Side-chain swaps in a minibinder against a Leptospira DUF1877 protein

The target is a DUF1877 family protein from Leptospira, or possibly one domain of it.

Target sequence: MQTPFNIYFHPNELEGTAYIEFLPGNYLGKCWNENSIFLDENTFSIFEDVFEEIIESYDHYAFQELSESKFDVLLQSLGIRLEEIRNDSLFSKSGKTLSLPEKELIQKEIQSNKEGAIEVLERFTLWIQELKKQNIALSILGI

Starting minibinder, 64 residues: MKKITPEEYILTHAALRSALLKAGDEYKKNPGDPKLQEEFMRVKAEFIKFLRENKELKKYVPFS

The site consists largely of loops. Target Tyr61 meets binder Arg17, Leu20, Phe47, Ile48 and Leu51, from the binder's first two helices, while target Trp32 meets binder Tyr27, Lys28 and Phe40. Target Glu41 forms a salt bridge with binder Arg17.

All structures and binding outcomes here are computer predictions, not measurements. Each variant is built on the best design so far and compared with it, and every swap is in the binder.

1. The variant I48M changes a helix 2 isoleucine that rests against target Tyr61 and Ala62. Where this swap is made, predicted affinity climbs. Met48 keeps the same partners, and binder Leu20 now reaches target Ile143. A flexible, unbranched side chain may let the helices settle a little differently against the loop. I48M is carried forward.

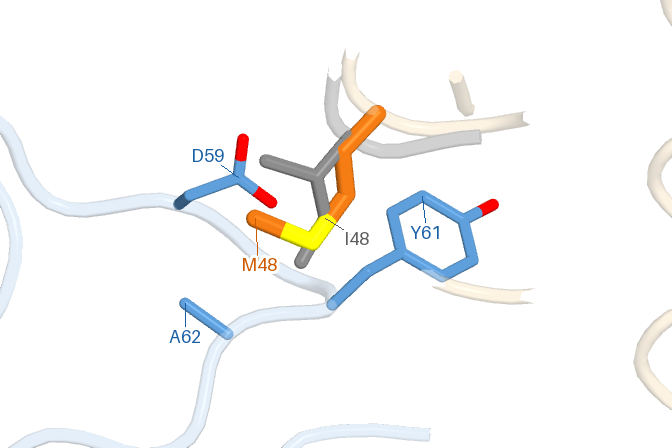
I48M beside target Asp59, Tyr61 and Ala62, with the old side chain gray, the new one orange and target residues blue. Dashes in these pictures mark polar contacts in a single prediction; the text counts only contacts that most of the models share.

2. In K28F+M48W, the helix 1 lysine being replaced hydrogen-bonds to the backbone of target Leu14 and Gly16 and lies against Thr17 and Trp32. The methionine touches target Tyr61 and Ala62. With this variant, computed affinity falls far below that of the best design so far. No reliable bound arrangement emerges, so there are no new contacts to read. One of the rings may be too bulky for its place, but the pair cannot tell us which. Neither swap is kept.

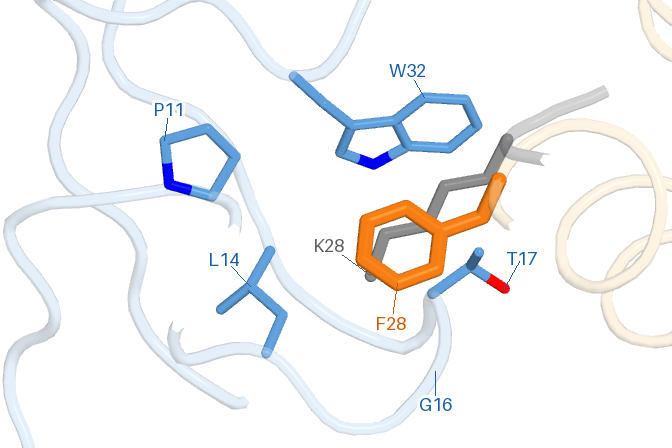
K28F with target Pro11, Leu14, Gly16, Thr17 and Trp32.

3. K22A+P62R replaces a helix 1 lysine with no lasting target contact and a proline, in the binder's C-terminal loop, that only grazes target Glu102. What the pair does to predicted binding is strengthen it. Arg62 hydrogen-bonds to target Asn42 and Ser45, lies along Leu105 and forms a salt bridge with Glu109. Binder Phe63 leaves target Leu105 for Glu41 and His60, and its backbone hydrogen-bonds to target Tyr61. Since Ala22 makes no steady contact, the long, charged arginine is the likelier contributor, though it is not tested alone. Both swaps are carried forward.

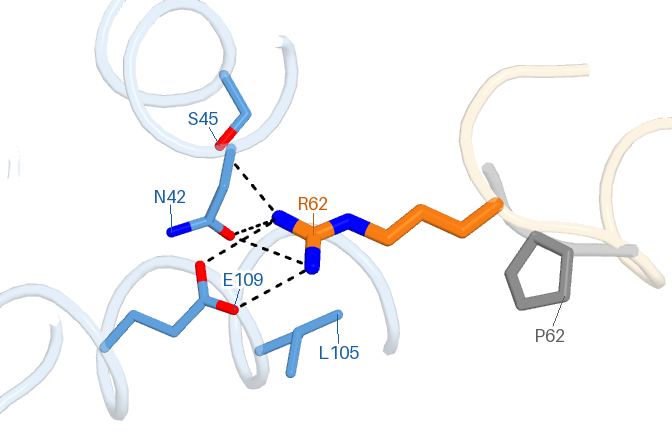
P62R with target Asn42, Ser45, Leu105 and Glu109.

4. G24A+R62P alters a helix 1 glycine that brushes target Thr17 and Trp32, along with the arginine that engages target Asn42, Ser45, Leu105 and Glu109. In summary, modelled binding moves sharply downward. Pro62 has no stable partner, binder Phe63 loses target Glu41, His60 and Tyr61, and Ala24 only skims target Trp32. Losing the loop's contacts probably hurts, and the added methyl group may also crowd helix 1. The variant is set aside.

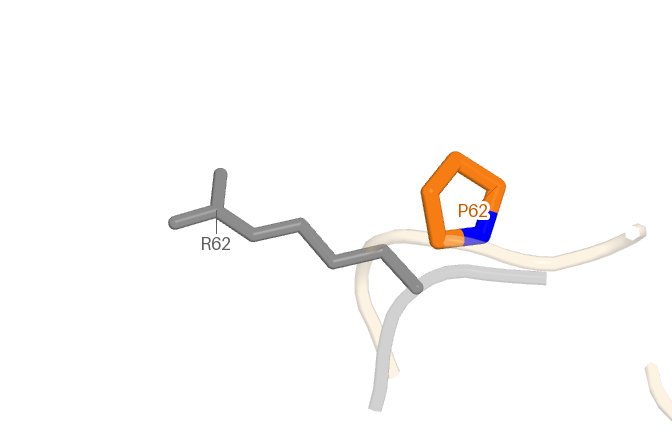
R62P, with the old binder laid onto the new pose and no target residue near enough to draw.

5. L21I+F63L changes binder Leu21, which touches target Ala18, and binder Phe63, which sits against target Glu41, Ser45 and His60 and bonds through its backbone to Tyr61. The predicted verdict is a greatly impaired binder. Leu63 holds no steady contact, and Ile21 only brushes target Thr17, Ala18 and Ile143. Among other shifts, binder Arg62 loses its bond to target Asn42. Leucine may lack the reach and flat face of the ring, although branching at position 21 could share the blame. Both swaps are dropped.

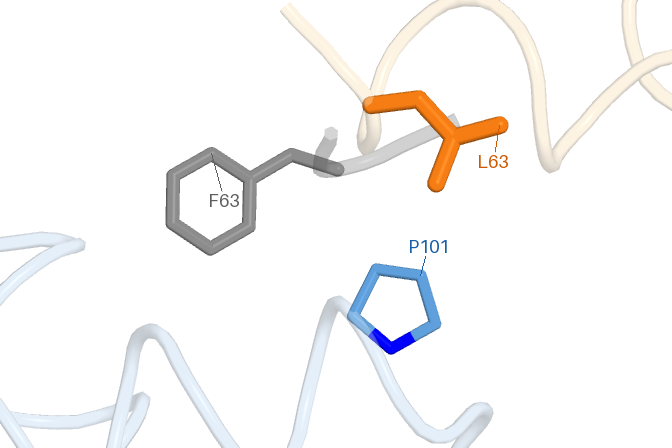
F63L near target Pro101, with the old binder laid onto the new pose.

6. L51R+K58V replaces a helix 2 leucine lying against target Tyr61 and a helix 3 lysine with no regular partner. Where these swaps are made, predicted affinity is about preserved. Arg51 still touches target Tyr61 and adds a salt bridge to Asp59, while Val58 stays unengaged. Binder Arg62 gains a salt bridge to target Glu102 but releases Asn42, Ser45 and Leu105, so gains and losses may cancel. The best design so far is unchanged.

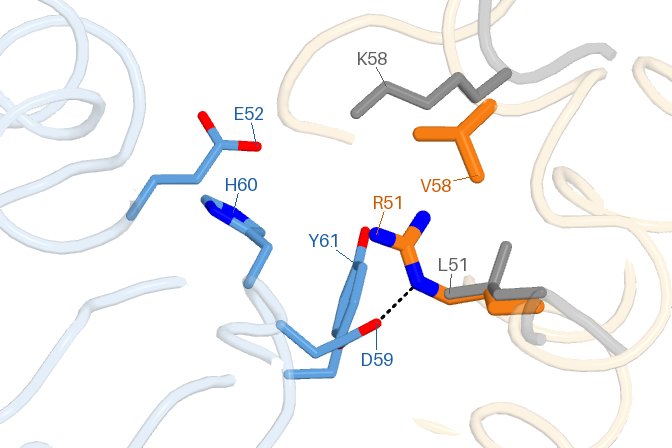
L51R+K58V with target Glu52, Asp59, His60 and Tyr61.

7. H13S+D25E alters helix 1, where His13 lightly touches target Tyr61 and Asp25 hydrogen-bonds to target Thr17. For this variant, expected affinity is greatly decreased relative to the best design so far. The binder cannot be placed with confidence, and the modest old contacts do not explain so large a loss. Neither swap is retained.

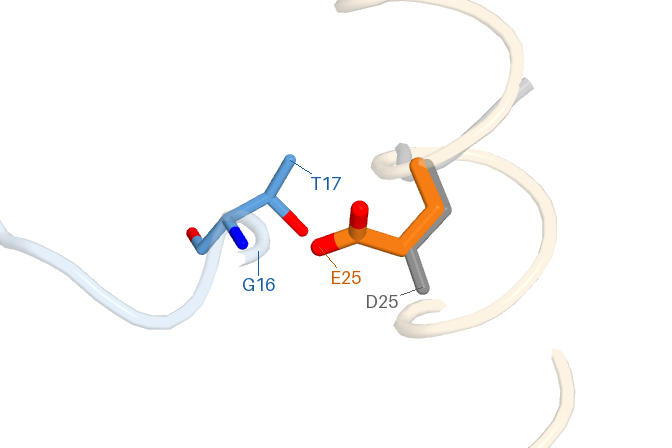
D25E with target Gly16 and Thr17, the variant laid onto the earlier design's pose.

8. K44I replaces a helix 2 lysine that hydrogen-bonds to the backbone of target Tyr61 and Ile143 and leans on target Phe63. What this swap does to computed binding is weaken it severely. No dependable complex is predicted. Lysine can carry an amino group out to backbone oxygens, whereas the shorter isoleucine side chain has no donor, which plausibly accounts for the loss. Lys44 stays.

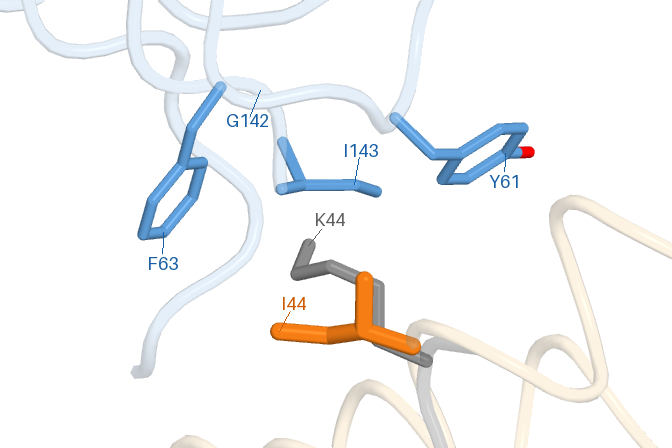
K44I with target Tyr61, Phe63, Gly142 and Ile143, the variant laid onto the earlier design's pose.

9. G24V+F47M changes the glycine that skims target Thr17 and Trp32 and a helix 2 phenylalanine that presses on target Tyr61. The direction of predicted binding is steeply downward. Met47 still meets target Tyr61. Val24 now sits against target Thr17, and binder Asp25 trades its hydrogen bond with that threonine for simple contact. A branched side chain may be intruding where glycine allows a close approach. The variant is not kept.

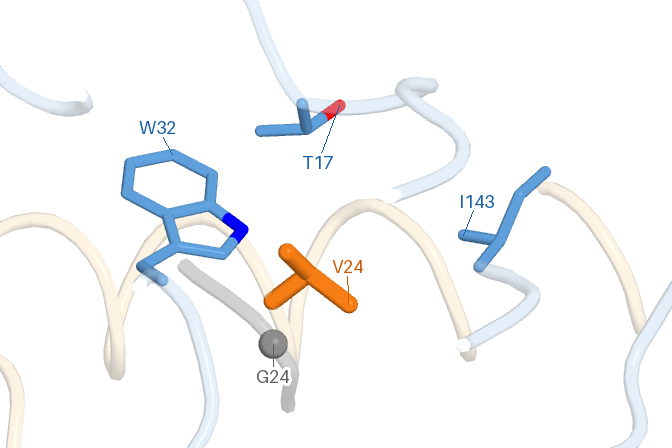
G24V with target Thr17, Trp32 and Ile143.

10. Q37E+F47M pairs the same swap beside target Tyr61 with a change to binder Gln37, which hydrogen-bonds to the backbone of target Gly29. The modelled verdict is a roughly equivalent binder. Glu37, lacking the amide donor, only grazes target Gly29. Met47 keeps its contact with target Tyr61, and binder Lys58 gains a salt bridge to target Glu52. The glutamine's bond seems dispensable, and tolerance of Met47 here points to Val24 as the trouble in variant 9. The best design so far stands.

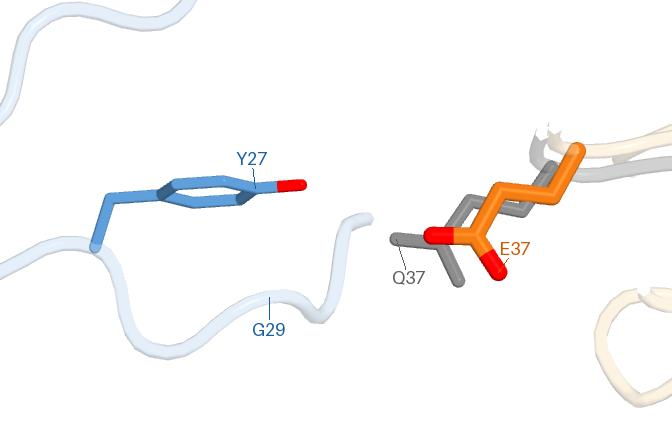
Q37E with target Tyr27 and Gly29.

11. E53K+R62P replaces a helix 2 glutamate without a steady target partner and the arginine that reaches target Asn42, Ser45, Leu105 and Glu109. Where these swaps are made, predicted affinity falls. Neither new residue engages the target, and binder Phe63 moves from target Glu41, His60 and Tyr61 to Leu105 and Ile106. Arg62 thus seems to help position its neighbor. The larger drop in variant 4 suggests that Ala24 carries a cost of its own. Both swaps are discarded.

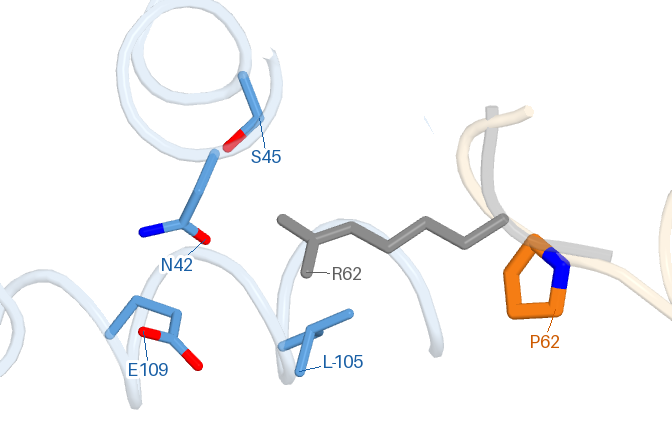
R62P with target Asn42, Ser45, Leu105 and Glu109.

12. F47L+M48I changes adjacent helix 2 residues: Phe47 touches target Tyr61, and Met48 touches target Asp59, Tyr61 and Ala62. With this variant, computed affinity increases over the best design so far. Leu47 and Ile48 keep those partners, while binder His13 gains a hydrogen bond to target Tyr61 and binder Lys44 now nestles against it. The smaller leucine may let its neighbors close around the tyrosine. Variant 1 favors methionine over isoleucine at position 48, which hints that Leu47 helps, but the two may act together. Both swaps are carried forward.

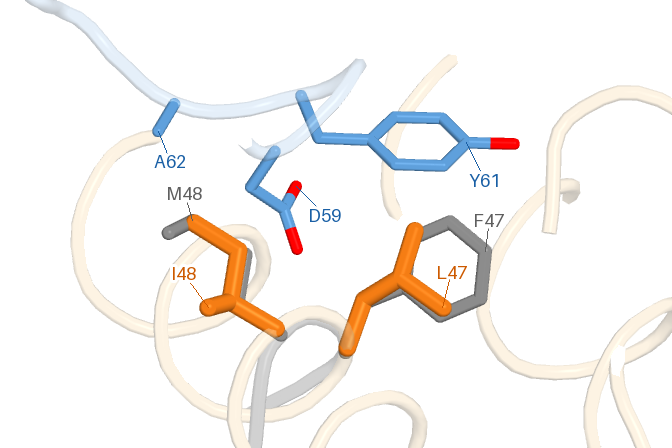
F47L+M48I with target Asp59, Tyr61 and Ala62.

13. F63V replaces the binder's loop phenylalanine, which contacts target Glu41 and His60 and bonds through its backbone to Tyr61. What this swap does to predicted binding is weaken it greatly. Val63 finds no lasting partner, and binder Arg62 loses its links to target Ser45 and Glu109. Together with variant 5, this suggests that smaller aliphatic side chains cannot seat the loop as the ring does. Binder Phe63 stays.

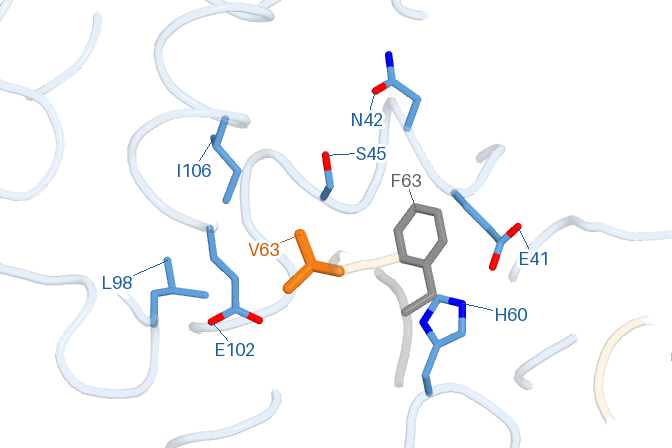
F63V with target Glu41, Asn42, Ser45, His60, Leu98, Glu102 and Ile106.

14. L20T+K28I alters binder Leu20, which lies against target Tyr61 and Ile143, and binder Lys28, which bonds to the backbone of target Gly16 and touches Thr17 and Trp32. In summary, expected binding heads far downward. Thr20 retains only a faint contact with target Ile143. Ile28 keeps target Thr17 and Trp32 without the hydrogen bond, and binder Tyr27 shifts from target Trp32 to Cys31. A small polar threonine probably leaves target Tyr61 less well covered, though either swap could contribute. Neither is kept.

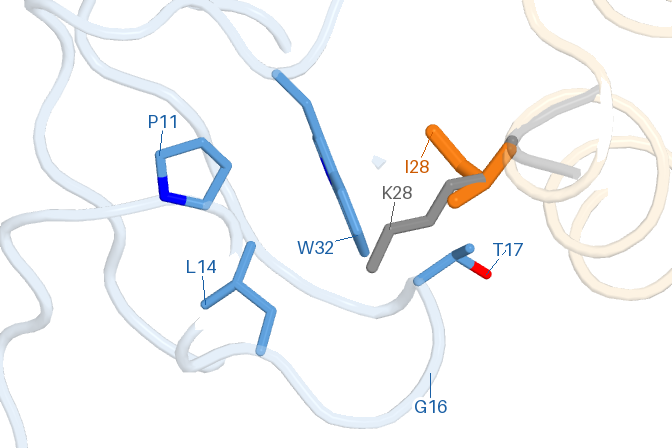
K28I with target Pro11, Leu14, Gly16, Thr17 and Trp32.

15. G24A+R62L changes the glycine near target Thr17 and Trp32 and the arginine that meets target Asn42, Ser45, Leu105 and Glu109. The computed verdict is a badly impaired binder. Its placement is too uncertain to show new contacts. Leucine cannot supply arginine's hydrogen bonds or charge, and alanine may again crowd position 24, but the effects cannot be separated. The variant is set aside.

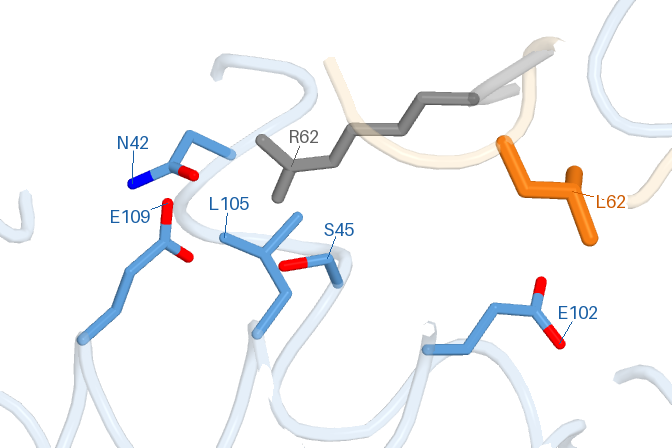
R62L with target Asn42, Ser45, Glu102, Leu105 and Glu109, the variant laid onto the earlier design's pose.

16. K28W replaces the lysine that bonds to the backbone of target Gly16 and rests on Thr17 and Trp32. Where this swap is made, predicted affinity holds about level. Trp28 spreads across target Leu14, Gly16, Thr17 and Trp32. Binder Phe40 gains contact with target Ile143, while binder Leu21 loses target Ala18. Broader packing may compensate for the missing hydrogen bond, and room for a ring here makes Trp48 the likelier problem in variant 2. The swap is not carried forward.

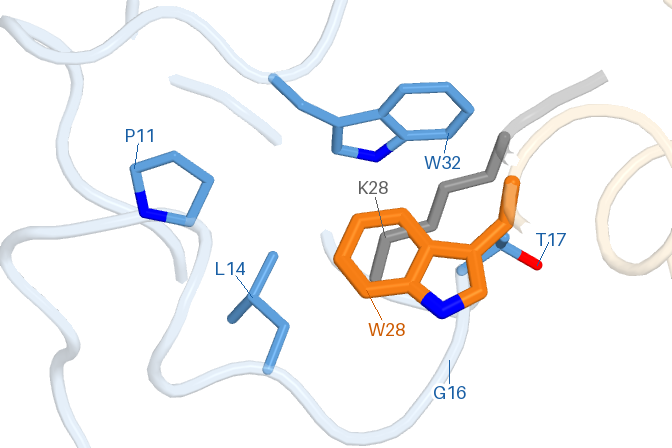
K28W with target Pro11, Leu14, Gly16, Thr17 and Trp32.

The overall best is variant 12, with a confidently modelled interface and far better predicted binding than the start. It differs from the start by K22A+F47L+P62R, position 48 having returned to isoleucine.

Final sequence: MKKITPEEYILTHAALRSALLAAGDEYKKNPGDPKLQEEFMRVKAELIKFLRENKELKKYVRFS

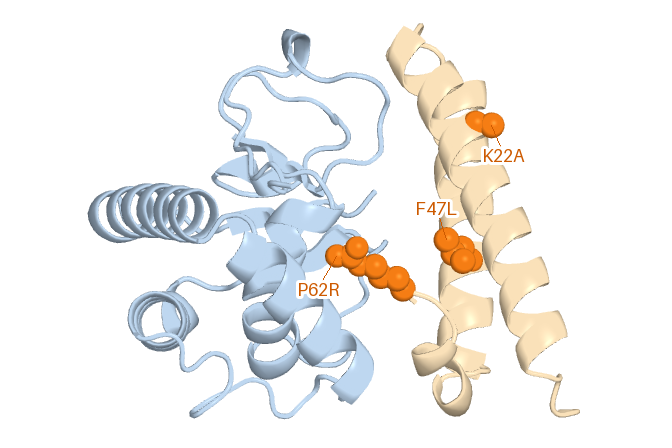
The whole final complex, with the target pale blue, the binder pale orange and side chains that differ from the start as orange spheres.

The predictions favor a binder that surrounds target Tyr61 with medium-sized hydrophobic side chains, here Leu20, Leu47, Ile48 and Leu51. Binder His13 and Arg17 add hydrogen bonds to that tyrosine, and Arg17 also pairs with target Glu41. Single swaps give the clearest support to binder Lys44, a long donor that reaches the backbone of target Tyr61 and Ile143, and to binder Phe63, a ring against target Glu41 and His60. Paired swaps favor arginine at binder position 62, facing target Asn42, Ser45 and Glu109, and glycine at position 24.

The binder has more freedom at position 28, where lysine or tryptophan can cover target Thr17 and Trp32, and apparently at positions 37, 51 and 58. A new salt bridge does not guarantee better predicted binding. The predictions argue against a short hydrophobic residue at binder position 44 or a smaller aliphatic one at 63 and, less certainly, against any side chain at 24, proline or leucine at 62, threonine at 20 and tryptophan at 48.